# Design review: a minibinder for a Stappiaceae helix-turn-helix protein

The binder covers a surface of helices and adjoining loops on its target, a helix-turn-helix protein from Stappiaceae. Arginines and acidic residues are plentiful there, interspersed with nonpolar side chains.

Target sequence: MMRLDREKLGEALLREREKRGLNMRAVHALTGISIATISRAERAHPDIYASAETVLILCKLYRLDPLRFVQDVSREYTHETSRMEALADG

The starting design, a 94-residue minibinder, meets this surface mainly with helices 1 and 3.

Starting sequence: SEDEARRARLRRRFGSFLKFIEQEKRNNPDKFKASTYDALYKAGKKMLAAAESGKISKSTLSKFVDAGLILLSNPKASDEQILALVREAEKILQ

A model of the two together, with the target as the first chain:
């Protein structure tokens, strides 16, 4: 299963903003995205997810490839791991 | 160390809010009273510490930070609105 790693994205967004010496008002001025929305994206907000538009705009600003944050979730590995353990025991 | 890494990320990410308050006080000193900025900063530090220790949830901390950012960035917000948020945080932390 493929999904957005919001934790990794948020960390990358925060690091890029800090590396460039930008505060959130500066990013707002450059992108039109609200300060609250910028902060939520950086914090990987547990309840309010950044829109695709927000993610793409911020990644473009920071020259990040947004596909870098799409990952295959290991939940589907559970039955494969169990089969490998059974073979090792057998 | 997984808990340490998680706490460090929490501190770093929510520390940006505290830094933003300091920047707002410095750059817009006449928008709110100095004591109002200081009260919000102090409440933010306490809320972050409480979240780090597990006394409040990450969701509760996030709601506080969201409200703070909305008020700080709203040109019509008043000292009284910020101080009401501070009092709500103090009530949560009792």
């Amino acid at each position: 299963m493929m999904r957005l790693d919001r934790e990794k994205l948020g960390e990358a967004l925060l690091r890029e903003r800090e590396k460039r010496g930008l505060n959130m008002r500066a990013v707002h001025a450059l992108t039109g995205i609200s300060i609250a929305t910028i902060s939520r994206a950086e914090r990987a907000h547990p309840d309010i997810y950044a829109s695709a538009e927000t993610v793409l705009i911020l990644c473009k600003l920071y020259r990040l490839d947004p596909l870098r944050f799409v990952q295959d979730v290991s939940r589907e590995y559970t039955h494969e791991t169990s089969r490998m353990e059974a073979l090792a025991d057998g | 160390s997984e808990d340490e890494a998680r706490r460090a990320r929490l501190r770093r990410r929510f520390g940006s809010f505290l830094k933003f308050i300091e920047q707002e006080k410095r750059n817009n000193p006449d928008k709110f009273k100095a004591s109002t900025y200081d009260a919000l900063y102090k409440a933010g530090k306490k809320m972050l510490a409480a979240a780090e220790s597990g006394k409040i949830s990450k969701s509760t901390l996030s709601k506080f930070v969201d409200a703070g950012l909305i008020l700080l960035s709203n040109p019509k917000a008043s000292d009284e609105q910020i101080l009401a948020l501070v009092r709500e945080a103090e009530k949560i932390l009792q």

All structures and binding effects here are computed, not measured. Each trial makes one mutation in the incumbent, the best design so far. Residues belong to the binder unless marked as the target's.

## Trial 1: R13K

The model predicts essentially unaltered binding for R13K. In helix 1, R13 forms a salt bridge with target E7, hydrogen-bonds to its backbone and rests against target R43. Lysine gives up only the backbone bond, which therefore seems dispensable. The starting design remains the incumbent.

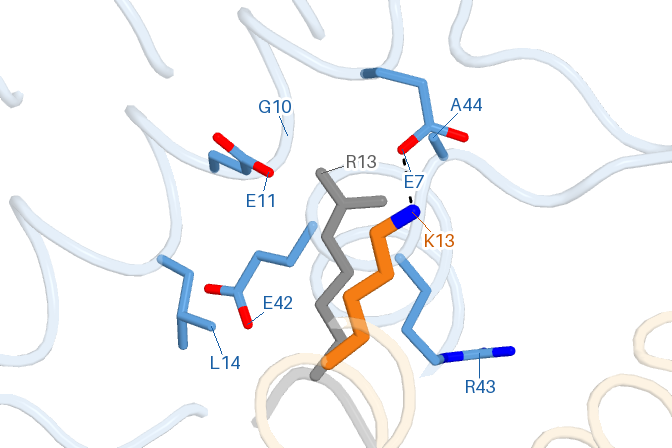
R13K near target E7 and R43, with the old side chain gray, the new one orange and target residues blue. Throughout, dashed lines are the polar contacts of just the one model drawn; the text counts only contacts that most of the models share.

## Trial 2: N28R

In terms of predicted binding, N28R makes the binder superior to the incumbent. Loop residue N28 only grazes target R25, whereas the longer arginine lies against it. This brings like charges together, but arginines can stack through their flat guanidinium groups, and the added packing may outweigh the repulsion. N28R is carried forward.

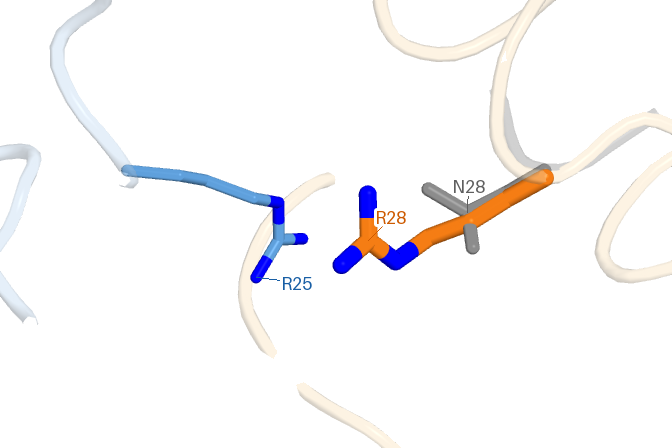
N28R beside target R25.

## Trial 3: Q23R

Versus the incumbent, Q23R is predicted to bind worse. Both glutamine and arginine at this helix 1 position pack against target N23, so the contacts do not explain the loss. Q23 stays.

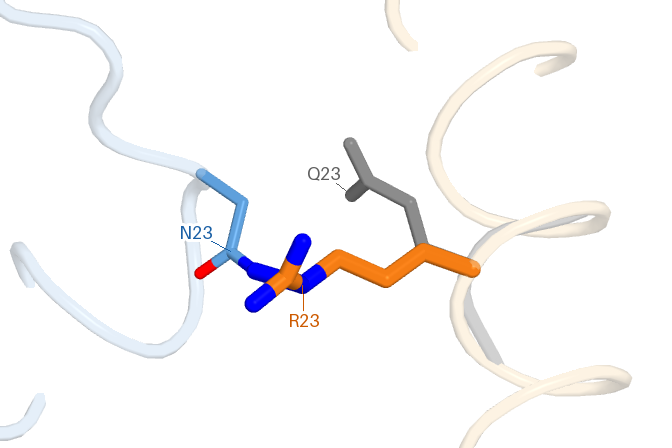
Q23R beside target N23.

## Trial 4: F20Q

The bottom line on F20Q is far poorer predicted binding. From helix 1, F20 nestles against target M24, R25 and I35, while glutamine reaches only target M24. The aromatic ring probably covers this largely nonpolar patch in a way that a slimmer, polar amide cannot. F20 is retained.

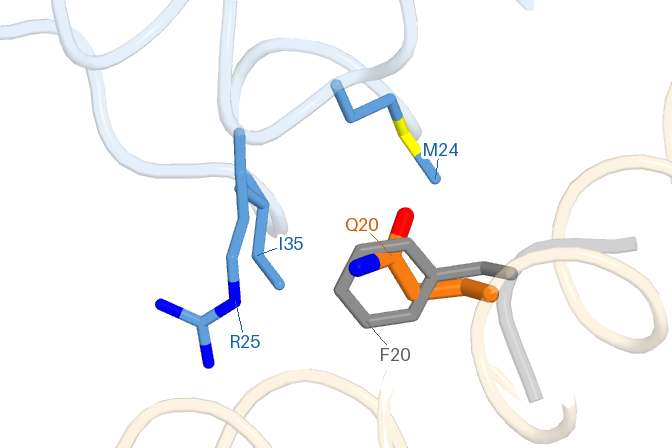
F20Q with target M24, R25 and I35.

## Trial 5: D66L

The D66L variant is expected to engage the target far less strongly than the incumbent does. D66, in helix 3, packs against target R40, forms salt bridges with target R40 and R43, and hydrogen-bonds to target H45. With leucine, the model cannot place the binder reliably. Leucine offers neither charge nor a hydrogen-bonding side chain, which likely leaves this basic cluster without a partner. D66 stays.

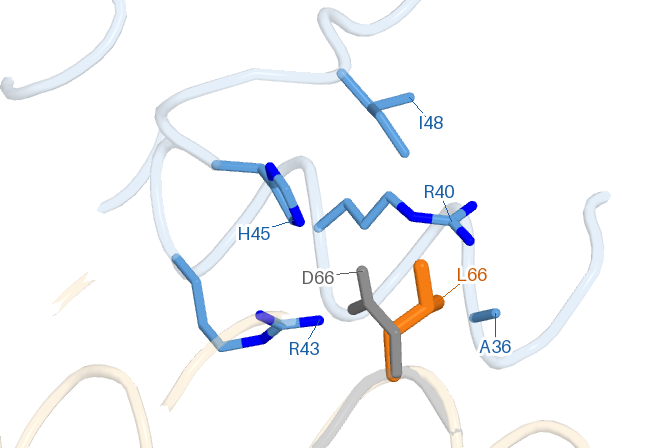
D66L laid onto the earlier design's pose, near target R40, R43 and H45.

## Trial 6: S16Y

The S16Y variant probably binds far worse, according to the model. S16, in helix 1, hydrogen-bonds to target R17. Tyrosine instead packs against target L14 and E18 and hydrogen-bonds to the latter. These plausible contacts do not account for the loss, though the large ring may keep the helix from seating properly. The mutation is dropped.

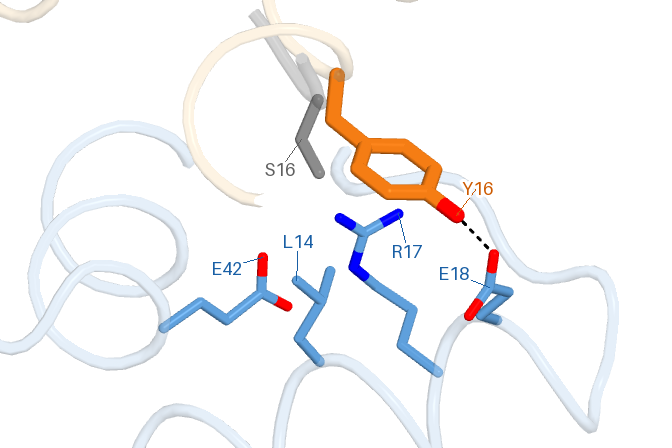
S16Y among target L14, R17 and E18.

## Trial 7: E24L

For E24L, the model predicts severely impaired binding. E24, in helix 1, lies along target R25 and forms a salt bridge with it. The leucine variant has no dependable bound arrangement. The negative charge may matter especially because the binder's R28 and K31 also sit near that target arginine, crowding positive charges together. E24 is retained.

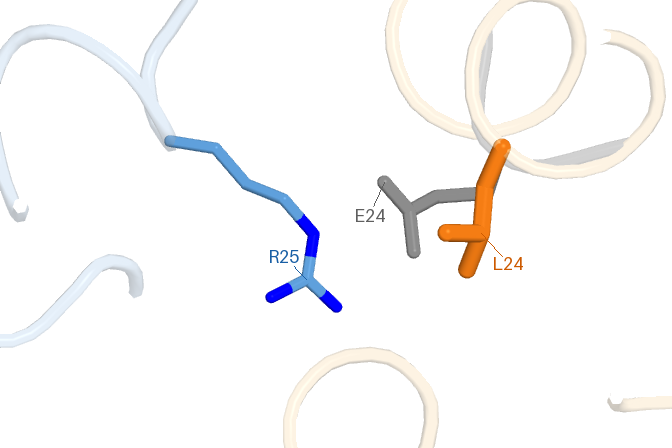
E24L laid onto the earlier design's pose, beside target R25.

## Trial 8: K58W

In modelled binding, K58W makes the binder far inferior to the incumbent. K58, in helix 3, forms a salt bridge with target E7, and with tryptophan the binder's position becomes uncertain. Lost charge, the bulk of the rigid ring, or both could be responsible. K58 stays.

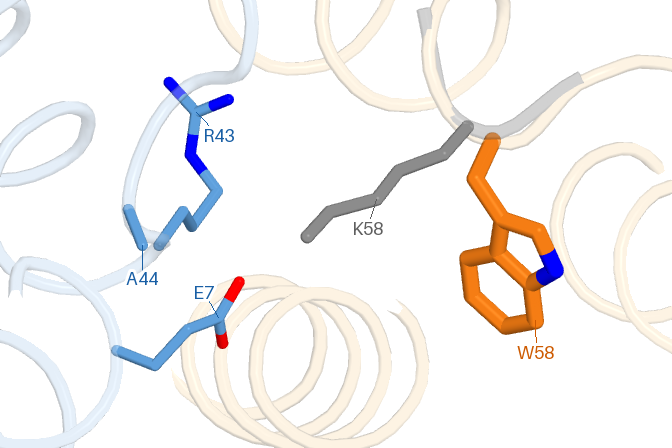
K58W laid onto the earlier design's pose, near target E7, R43 and A44.

## Trial 9: S16P

Against the incumbent, S16P is predicted to bind far better. Proline trades the serine's hydrogen bond to target R17 for packing against target L14, while V65 loses contact with target R43. Tyrosine also reaches target L14, so the advantage plausibly lies in touching it with a compact, nonpolar side chain. Proline often disrupts helices, and an effect on backbone shape is possible too. S16P joins N28R in the incumbent.

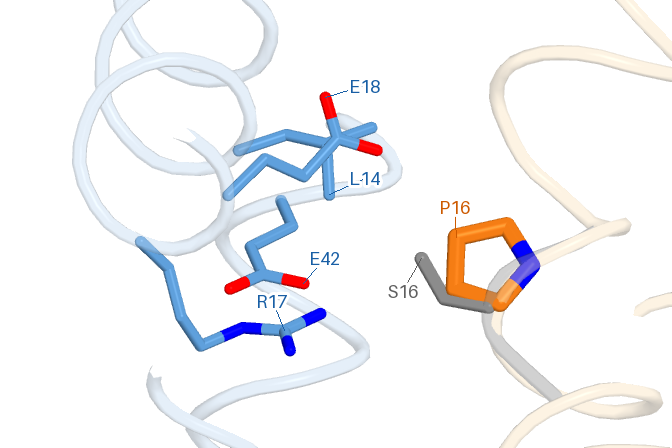
S16P among target L14, R17 and E18.

## Trial 10: R13Q

The computed verdict on R13Q is improved binding. Glutamine replaces the salt bridge to target E7 with a hydrogen bond, still rests against target R43 and adds a hydrogen bond to that residue's backbone. Meanwhile, K58 picks up the salt bridge to target E7 seen in earlier models, bonds to the backbone of target R43 and packs against target P46.

Since lysine at position 13 brings no gain, a shorter, neutral side chain may better suit a spot beside target R43 and leave target E7 available to K58. R13Q is carried forward.

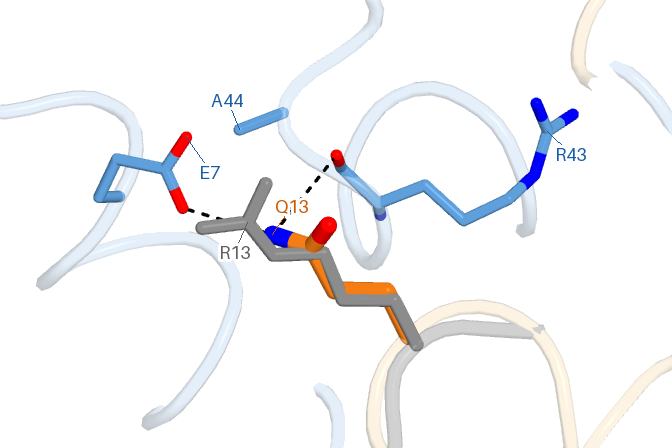
R13Q with target E7, R43 and A44.

## Trial 11: S59R

The S59R variant is expected to engage the target about as strongly as the incumbent does. S59, in helix 3, hydrogen-bonds to target D47, whereas arginine packs against it and forms a salt bridge. However, K58 loses its contacts with target P46 and the backbone of target R43, which may cancel any benefit. S59 stays.

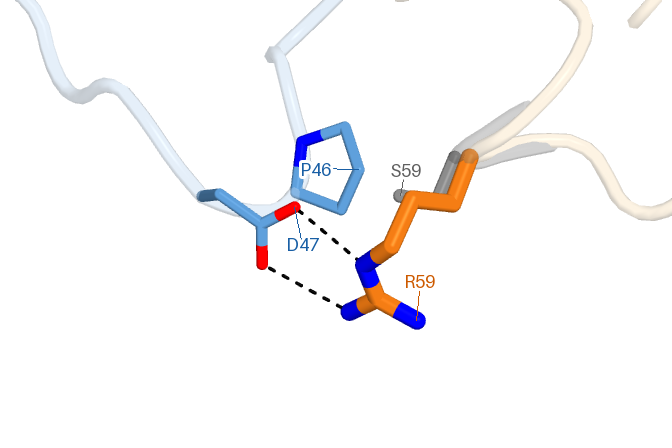
S59R beside target P46 and D47.

## Trial 12: S59L

The S59L variant probably binds about as well as the incumbent, by the model's estimate. Leucine exchanges the hydrogen bond for packing against target P46 and D47. This target loop appears to accept small polar, charged and nonpolar partners alike. The incumbent stands.

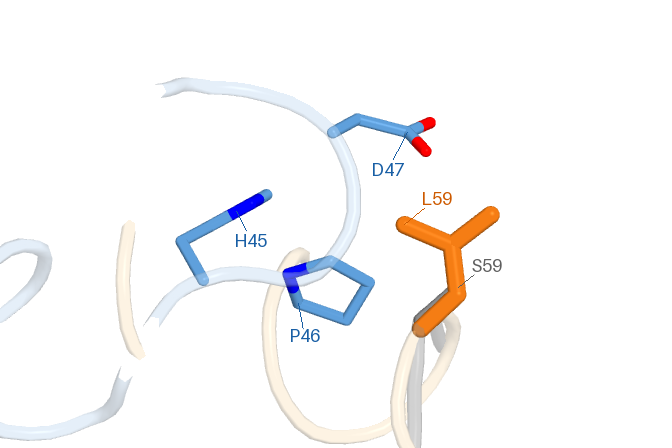
S59L near target H45, P46 and D47.

## Trial 13: K31A

The model reports essentially unchanged binding for K31A. Loop residue K31 sits near the like charge of target R25, while alanine makes no lasting contact. Elsewhere, R12 is no longer close to target R15, and K58 loses its bond to the backbone of target R43. Either these like-charge pairings cost little or the lost bond offsets the relief. K31 stays.

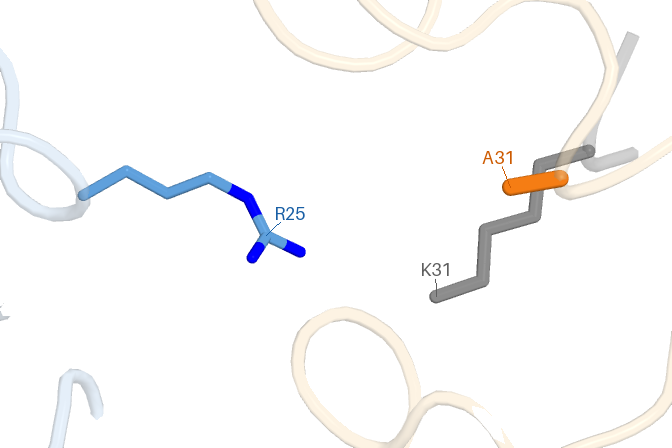
K31A near target R25.

## Trial 14: Q23E

For predicted binding, Q23E leaves the binder on par with the incumbent. Q23 now only brushes target N23, as does glutamate, and R12 again loses its proximity to target R15. A negative charge apparently finds nothing to gain here and is not adopted.

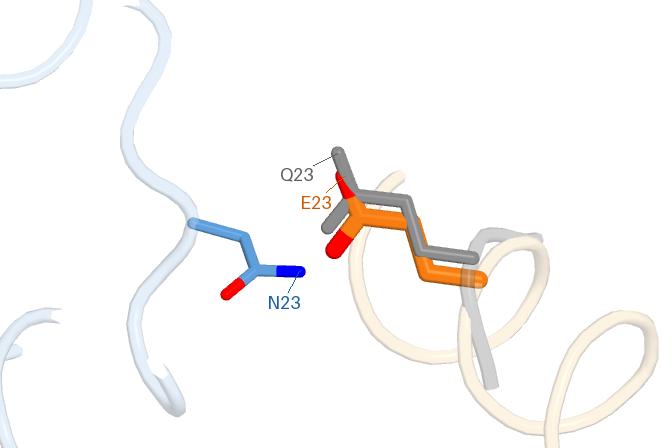
Q23E beside target N23.

## Trial 15: S62Q

Compared with the incumbent, S62Q is predicted to bind about equally well. S62, in helix 3, rests against target H45. Glutamine keeps that contact and adds a hydrogen bond to target R43, but K58 disengages from target E7, R43 and P46. The changes may balance out, and S62 stays.

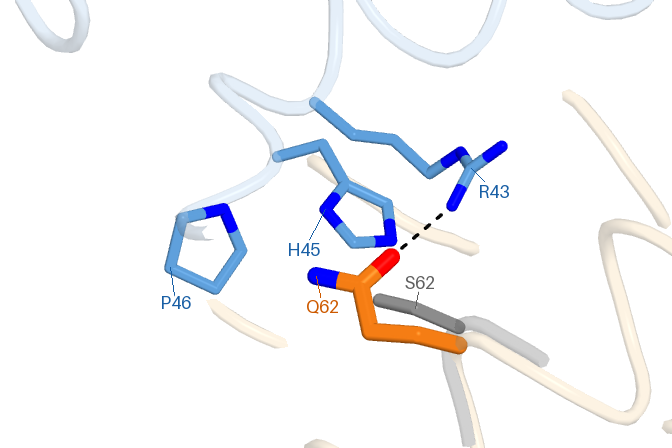
S62Q with target R43, H45 and P46.

## Trial 16: F14Y

The upshot for F14Y is that computed binding is largely unaffected. Either ring packs against target R43 from helix 1. The added hydroxyl finds no target partner, and K58 loses its bond to the backbone of target R43 at no evident cost. F14 is retained.

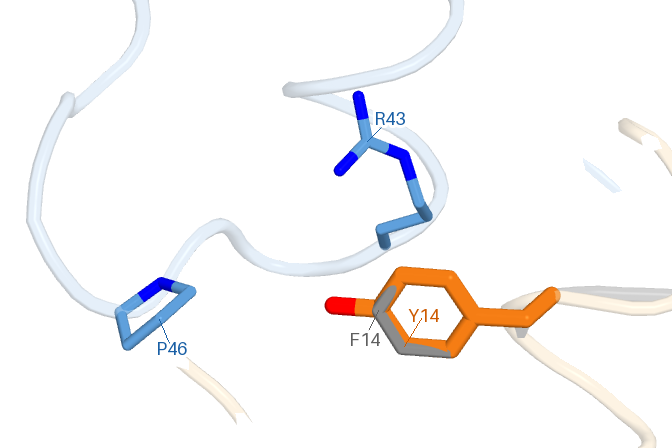
F14Y near target R43 and P46.

## Trial 17: Q23S

The Q23S variant is modelled as engaging the target about as strongly as the incumbent does. Serine, like glutamine, makes only glancing contact with target N23, so shortening the side chain presumably sacrifices little. Q23 stays.

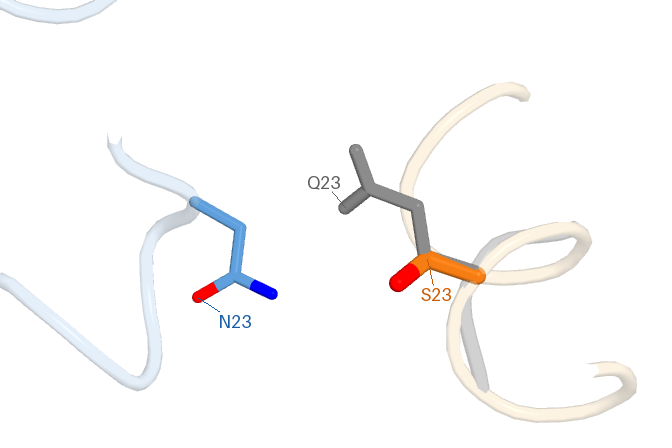
Q23S beside target N23.

## The final design: R13Q, S16P and N28R

The best design of the series carries R13Q, S16P and N28R. It is predicted to bind far better than the start, and its interface is modelled with confidence.

Final sequence: SEDEARRARLRRQFGPFLKFIEQEKRNRPDKFKASTYDALYKAGKKMLAAAESGKISKSTLSKFVDAGLILLSNPKASDEQILALVREAEKILQ

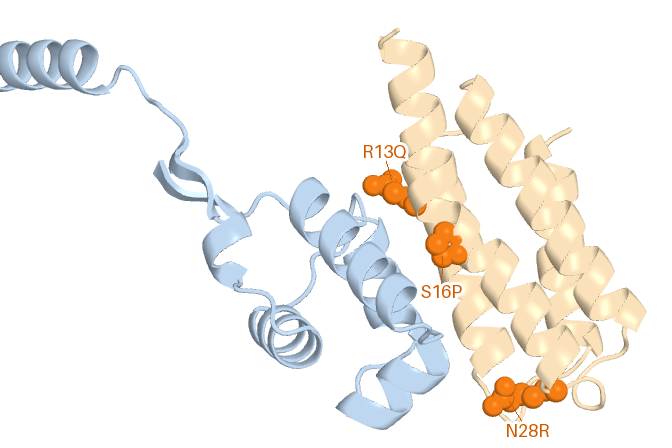
The final complex, with the target pale blue, the binder pale orange and the side chains of Q13, P16 and R28 as orange spheres.

## What this target wants from a binder

The predictions favor acidic side chains facing the target's arginines, with D66 at target R40 and R43, and E24 at target R25. They also favor the nonpolar ring of F20 over target M24, R25 and I35. Lysine is much preferred to tryptophan at position 58, although its individual contacts come and go with little apparent effect.

Around these positions, the model prefers compact proline at 16 against target L14, neutral glutamine at 13 between target E7 and R43, and arginine at 28 alongside target R25. Positions 14, 31, 59 and 62 tolerate the substitutions tried without predicted gain, even when a new salt bridge or hydrogen bond appears.

The predictions argue against leucine in place of either acid, glutamine at 20, bulky aromatics at 16 or 58, and arginine at 23, where glutamine, glutamate and serine serve about equally.